Client: The target is DNA primase from an unclassified Syntrophorhabdus, possibly just one domain of it: MNALYDMNHITRQKVKAHAKENGYPAPSATLIPITTALIRVHKLSLICGEIDRTVDRLMLLKERIQEAVAAGSLVCVLLLKERYDEEKKKLGAYERLLEKEAPVKKEAKEGEITDDMILRAKEYPFEDLLPEGLKKGRCKCPIHGGRNSMSFSVRDNRGYCFSCGWPNGKAGDTIQFLMDTQGLSFPEAVRRLN

The starting design is a 93-residue minibinder: DDLDEELDELEEKFEEEDDDDDDDGLSKEDKKQIVQIVRYAKDYTRSPDERELLKEVVKLLKSLTLKNVEKIAEAIDKVAKKHVKKHLKKRAQ

Structure prediction before any mutation:
Amino acid sequence: MNALYDMNHITRQKVKAHAKENGYPAPSATLIPITTALIRVHKLSLICGEIDRTVDRLMLLKERIQEAVAAGSLVCVLLLKERYDEEKKKLGAYERLLEKEAPVKKEAKEGEITDDMILRAKEYPFEDLLPEGLKKGRCKCPIHGGRNSMSFSVRDNRGYCFSCGWPNGKAGDTIQFLMDTQGLSFPEAVRRLN
Amino acid sequence: DDLDEELDELEEKFEEEDDDDDDDGLSKEDKKQIVQIVRYAKDYTRSPDERELLKEVVKLLKSLTLKNVEKIAEAIDKVAKKHVKKHLKKRAQ
Repeated sequence: MNALYDMNHITRQKVKAHAKENGYPAPSATLIPITTALIRVHKLSLICGEIDRTVDRLMLLKERIQEAVAAGSLVCVLLLKERYDEEKKKLGAYERLLEKEAPVKKEAKEGEITDDMILRAKEYPFEDLLPEGLKKGRCKCPIHGGRNSMSFSVRDNRGYCFSCGWPNGKAGDTIQFLMDTQGLSFPEAVRRLN
Repeated sequence: DDLDEELDELEEKFEEEDDDDDDDGLSKEDKKQIVQIVRYAKDYTRSPDERELLKEVVKLLKSLTLKNVEKIAEAIDKVAKKHVKKHLKKRAQ
């Protein structure tokens, strides 16, 4: 169960690994809305597929339970019911994950930035914003440049440059990074990361 | 596979835009990255419903330009939302 809670992060890691194997760089910042939507589609598709397969198994188990009851086999009924209950727990877990990951209904006016949008933007993987990626959690600073290929650090999805002190001597999030590297306003950066 | 055909058509359309055409604005590298991500997503597709969803997404990507990035992303999310609603409705029955 816990292995499925961050399907978005796992999927991005696999996409990044595949791109590295084939020599493709990370997508440009302009395409972040497209790559974000593609990752969400893929993740939702996987969850829906697991729900379908789990429902199919539950239907088969229900049929087998009915047969065991008709045959008077109490031991088979108990064993099959235990398996049925396990699959039903799995189904519930997948359904909760689907609800967590599904696009929410828009209740805000179009263009309005919500707290959920801000939280999602901050959770956007920082390494996906870095065209050269990270080497042991470090890279060349994208803000000031410089010669040091290890001056920029990413930890806990926040970035900091040991050379120039970006953003202001404290670690910054993905939103601040886009604002400072792409010249975006706060609402523009949040939308880009959603 | 129908999805493989749609991906091949997307890639062919992206290559046909090699002429110096200033109305879509996508670089060759951007186009390759989009195709790579979709091909990766294809490898995870396990059922006909999942393949149909991704096929609809690929069709939307054929219209992608730098001018409509956010509109296409929103259209992709609408397709995903429709797919989720269909699933929840089927489960409720």

Where do they meet?

Consultant: Binder helices 2, 3 and 4 lie against a mostly helical site. The target offers a hydrophobic stretch of L31, I34, A37, L38 and V41, a loop carrying Y24 and P25, and charged residues including R40, D52 and R53. All the structures and binding outcomes here are computed predictions, not measurements.

Client: In the first trial, would Q33N+D49S+K81R+H87Y strengthen the binder's grip?

Consultant: Yes, it is predicted to strengthen binding, and it becomes the reference, the best design so far, on which further replacements are made. Binder Y87 keeps histidine's hydrogen bonds to target D52 and the C48 backbone, while its larger ring also reaches target L98. Binder R81 lies along target P103, V104 and K105, bonding to the V104 backbone, where lysine only grazes P103. D49S removes a negative charge near target D52, while the shorter binder N33 gives up glutamine's hydrogen bonds to the target backbone. Added packing and less repulsion may both help, but no single replacement can take the credit.

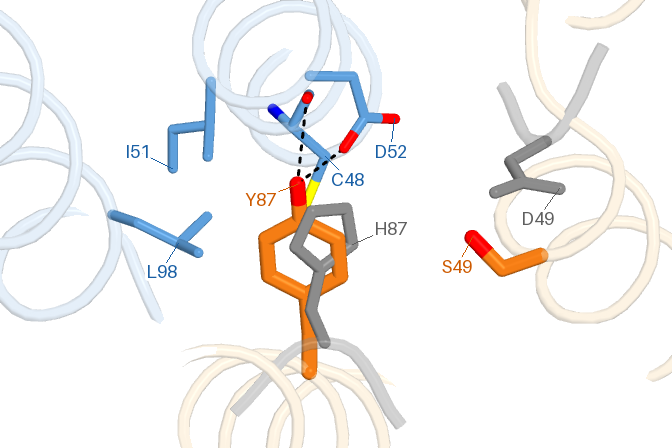
H87Y and D49S near target C48, I51, D52 and L98, with old side chains gray, new ones orange and target residues blue. Dashes in these pictures mark polar contacts in a single prediction; some don't hold up in repeat predictions, and the text doesn't count them.

Client: Does E74M improve binding, or is it a liability?

Consultant: Neither; it's predicted to be neutral, so the reference stays. In binder helix 4, E74 forms a salt bridge with target K106, whereas methionine finds no lasting partner. That bridge appears dispensable, though small gains elsewhere may offset its loss.

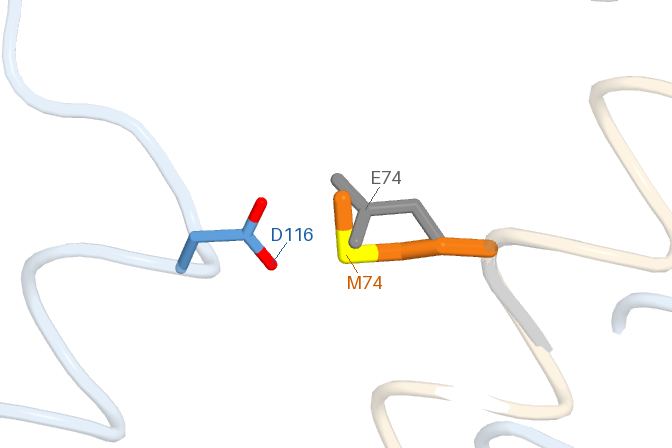
E74M with target D116, the old binder overlaid on the new pose.

Client: Would N33D tighten or loosen the grip?

Consultant: Likely neither, by the prediction, and it isn't kept. This helix 2 side chain gains a charge at nearly the same size and moves from target P25 to Y24. Binder D30 also loses its hydrogen bond to target S28, at no evident cost.

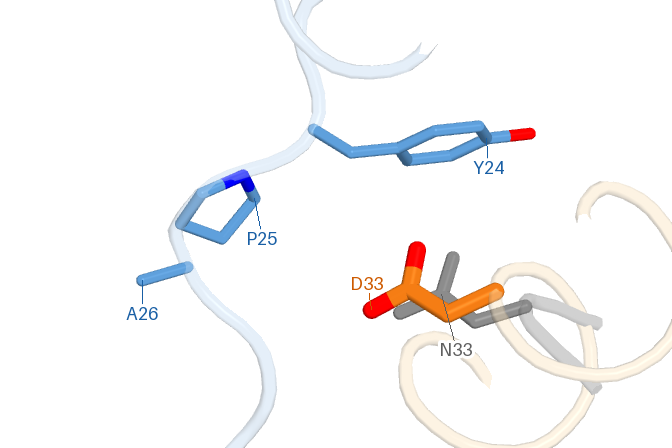
N33D beside target Y24, P25 and A26.

Client: If the reference acquires A41I, which direction does binding move?

Consultant: Upward, the model suggests, and this becomes the reference. Alanine in binder helix 2 touches only target H42, while isoleucine reaches target L38 too. The larger, branched side chain probably fills space that a methyl group leaves open, outweighing the lost contact between binder V57 and target V41.

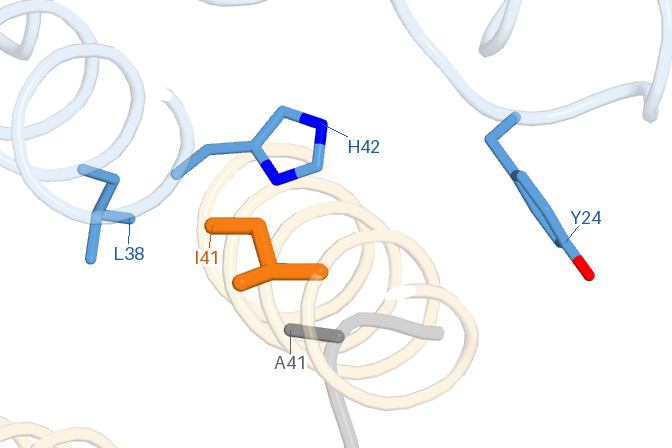
A41I with target Y24, L38 and H42.

Client: I'm deciding whether to order D23E+I72V. Does it bind better or worse than the reference?

Consultant: Neither; predicted binding is about the same, and the reference stands. Binder loop position 23 has no stable contact with either acid. In helix 4, valine still rests against target I34 as isoleucine does, so the extra carbon seems unnecessary.

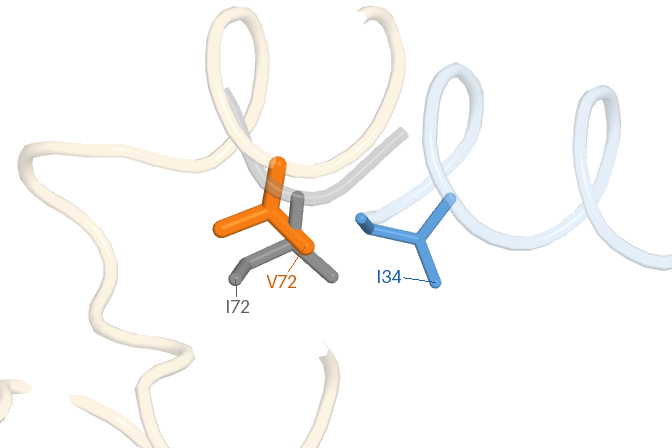
I72V next to target I34.

Client: Would Y40F hurt the binder's grip?

Consultant: No, binding is expected to hold steady, and the reference keeps tyrosine. Without its hydroxyl, this helix 2 ring leaves target H18 for N22 and Y24 while staying on H42. It seems to exchange one set of neighbours for an equally useful one.

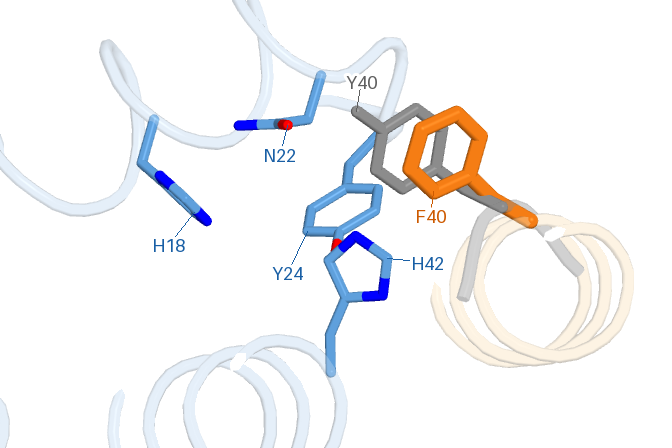
Y40F among target H18, N22, Y24 and H42.

Client: Would L53A+L61I+D77Q+R81K strengthen the hold on the target?

Consultant: No, it weakens the modelled grip and is set aside. In binder helix 3, alanine at 53 no longer reaches target V41, and position 61 loses its faint touch on target I34 and L38. In helix 4, Q77 lies against target A37 and R40 but lacks the charge for aspartate's salt bridge to R40. Binder K81 loses arginine's contacts with target P103 and K105. Any of these losses could matter, and this trial doesn't separate them.

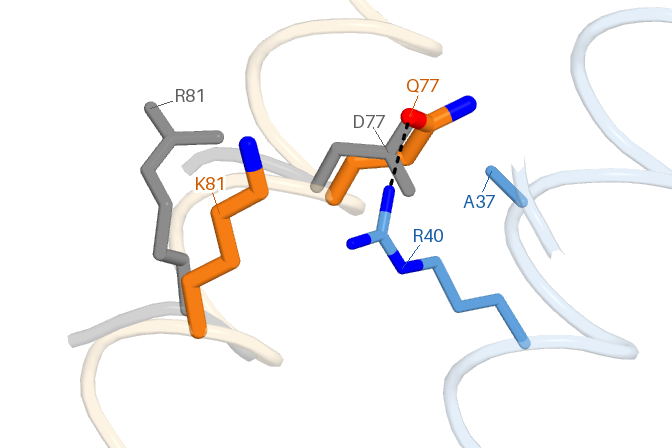
D77Q and R81K with target A37 and R40, the old binder overlaid on the new pose.

Client: Is I41Q+E50Q an improvement or a liability?

Consultant: Neither; it's computed to be neutral, so the reference is unchanged. Binder Q41 keeps isoleucine's contacts with target L38 and H42 and adds a hydrogen bond to the L38 backbone. That suggests reach matters more here than strict hydrophobicity. In helix 3, binder Q50 sits against target S45 and C48, just as glutamate does in this reference.

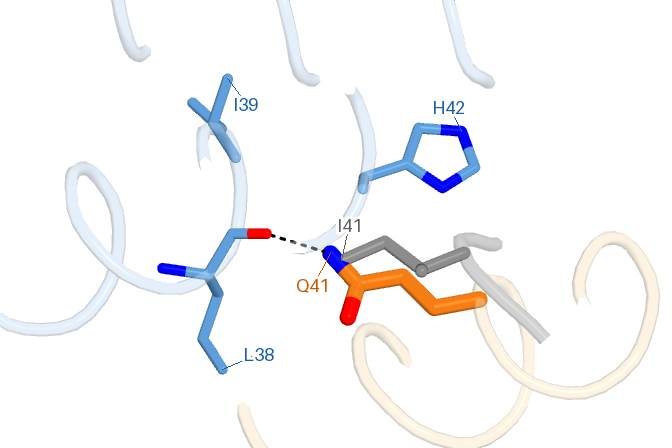
I41Q with target L38, I39 and H42.

Client: Would Q36G+V69P tighten or loosen the grip?

Consultant: Tighten it, according to the prediction, making this the new reference. In binder helix 2, glycine gives up glutamine's hydrogen bond to target Y24 and only brushes H18 and Y24. In helix 4, proline stays on target I34 but trades valine's contacts with L31 and P33 for T30. Binder N33 gains target Y24 and L31, and binder I34 meets target I34. Glycine and proline both alter backbone preferences, so the helices may settle differently, but the contacts don't clearly explain the gain or say which replacement supplies it.

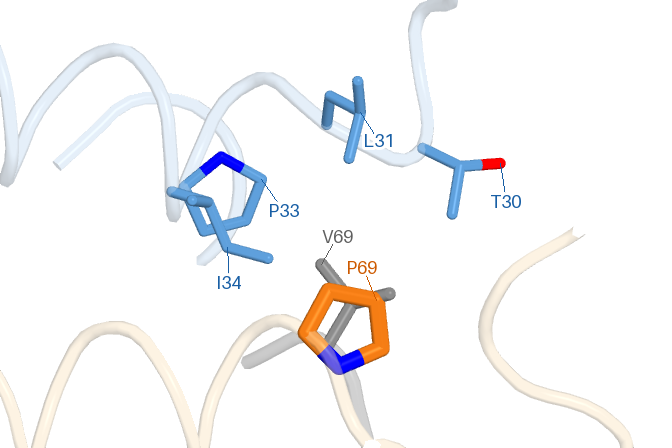
V69P near target T30, L31, P33 and I34.

Client: Suppose the reference takes on E70K+E74Y. Which way does binding move?

Consultant: Probably nowhere; the prediction stays flat, and neither is adopted. Reversing the charge at binder position 70, in helix 4, breaks a salt bridge with target R192 but preserves packing against target P33. Binder E74 only skims target K106, and tyrosine finds no steady contact. Neither acid looks essential.

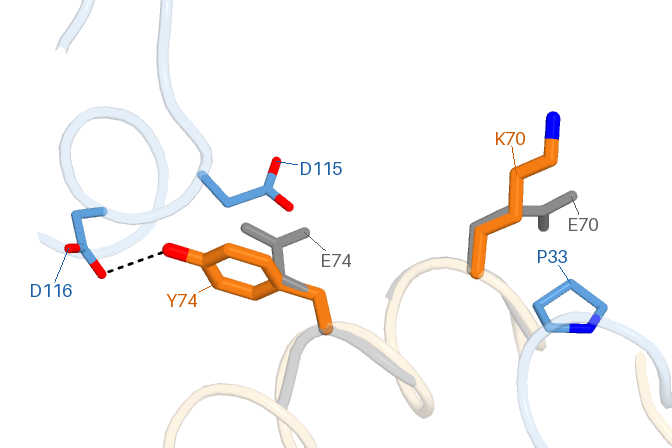
E70K and E74Y with target P33, D115 and D116, the old binder overlaid on the new pose.

Client: If I order L26P, should I expect better or worse binding than the reference?

Consultant: Worse; predicted binding drops, so leucine stays. In this binder loop, leucine lightly touches target T30, L31 and I34, while proline settles against L31. Elsewhere, binder Y40 and I41 both lose target I10, although binder N33 gains hydrogen bonds to the target backbone. Proline's rigidity may shift the neighbouring helix 2 into a poorer position.

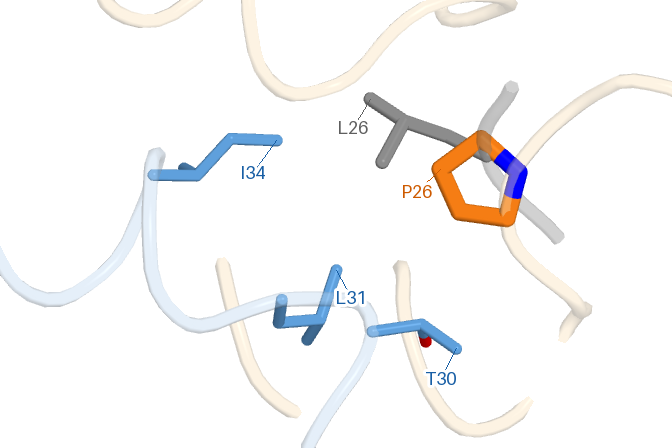
L26P beside target T30, L31 and I34.

Client: Would E50R+K85N hurt the grip?

Consultant: Yes, it is predicted to weaken binding and isn't carried forward. In the current reference, binder E50 forms a salt bridge with target R53. Arginine still touches target G49 but puts a positive charge beside R53. Since uncharged glutamine is tolerated in an earlier trial, repulsion is a plausible cause. K85N in helix 4 only adds a glancing contact with target K105, but its contribution can't be excluded.

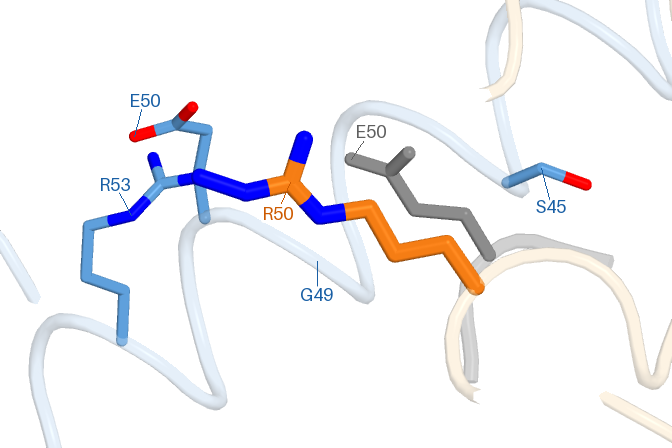
E50R with target S45, G49, E50 and R53, the old binder overlaid on the new pose.

Client: Would D77Y+R81A strengthen how the binder grips?

Consultant: No, the computed grip weakens, and the reference stands. Binder Y77 spreads over target A37, R40, P103 and R120, yet forfeits the salt bridge to R40. Binder A81 keeps target P103 but loses K105. Wider packing apparently doesn't make up for these losses. Positions 77 and 81 again change together, so their effects remain entangled.

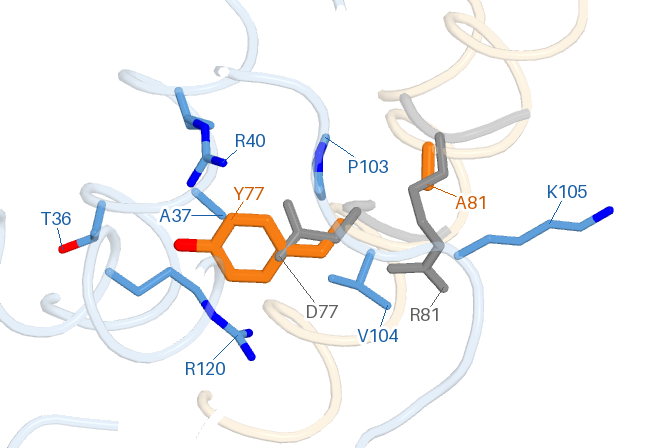
D77Y and R81A with target A37, R40, P103, K105 and R120.

Client: Does V38L improve binding, or does it cost something?

Consultant: Neither; it's neutral in the model, so valine remains. Both side chains at this helix 2 position rest against target L38. The extra length reaches no new partner, which may be why it adds nothing.

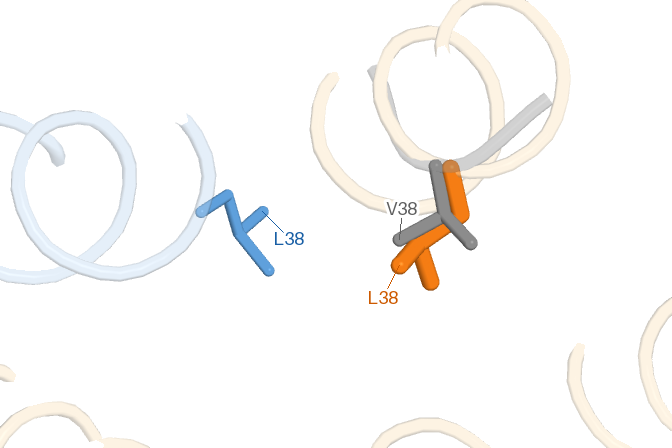
Binder replacement V38L against target L38.

Client: Would Y87L tighten or loosen the hold?

Consultant: Likely neither; predicted binding is about level, and tyrosine is retained. Leucine in binder helix 4 keeps target C48 and I51 but loses the hydrogen bonds and the packing against target D52 and L98. Meanwhile, binder S49 comes against D52. Covering C48 and I51 may therefore be enough at this position.

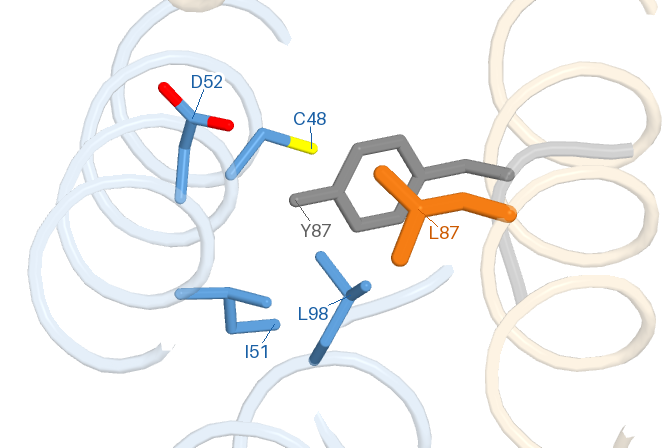
Y87L with target C48, I51, D52 and L98.

Client: Which design is best overall?

Consultant: The one carrying Q33N+Q36G+A41I+D49S+V69P+K81R+H87Y. It is predicted to bind far better than the start, with a confidently modelled interface.

Its sequence is: DDLDEELDELEEKFEEEDDDDDDDGLSKEDKKNIVGIVRYIKDYTRSPSERELLKEVVKLLKSLTLKNPEKIAEAIDKVARKHVKKYLKKRAQ

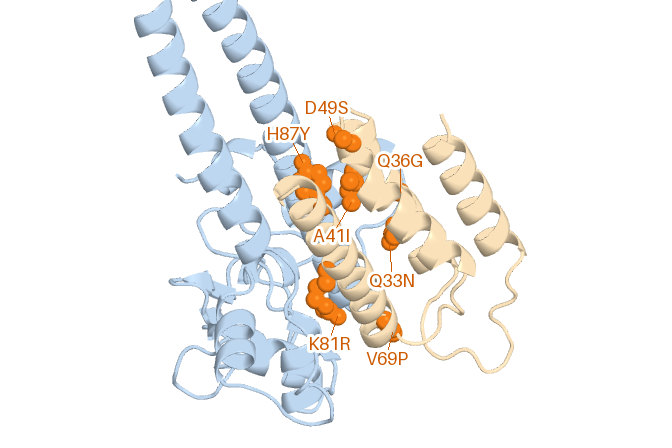
The whole final complex, with the target pale blue, the binder pale orange and side chains that differ from the start as orange spheres.

Client: So what does this target want from a binder?

Consultant: The predictions favor nonpolar cover for its hydrophobic stretch, supplied by binder I34, I37, V38, L53, V57, I72 and I76. Binder position 41 does better with a side chain that reaches both target L38 and H42, the only gain traced to a single replacement. Either aromatic tried serves at binder position 40, and tyrosine or leucine at 87, while G36 and P69 are favored as a pair.

Around that core, they favor keeping binder D77 against target R40 together with binder R81 along the target's P103 loop. An uncharged binder residue at 49 may also suit target D52. Salt bridges from binder positions 70 and 74 appear optional. The predictions argue against proline at binder position 26, against replacing D77 and R81 together, and probably against a positive charge at binder position 50, facing target R53.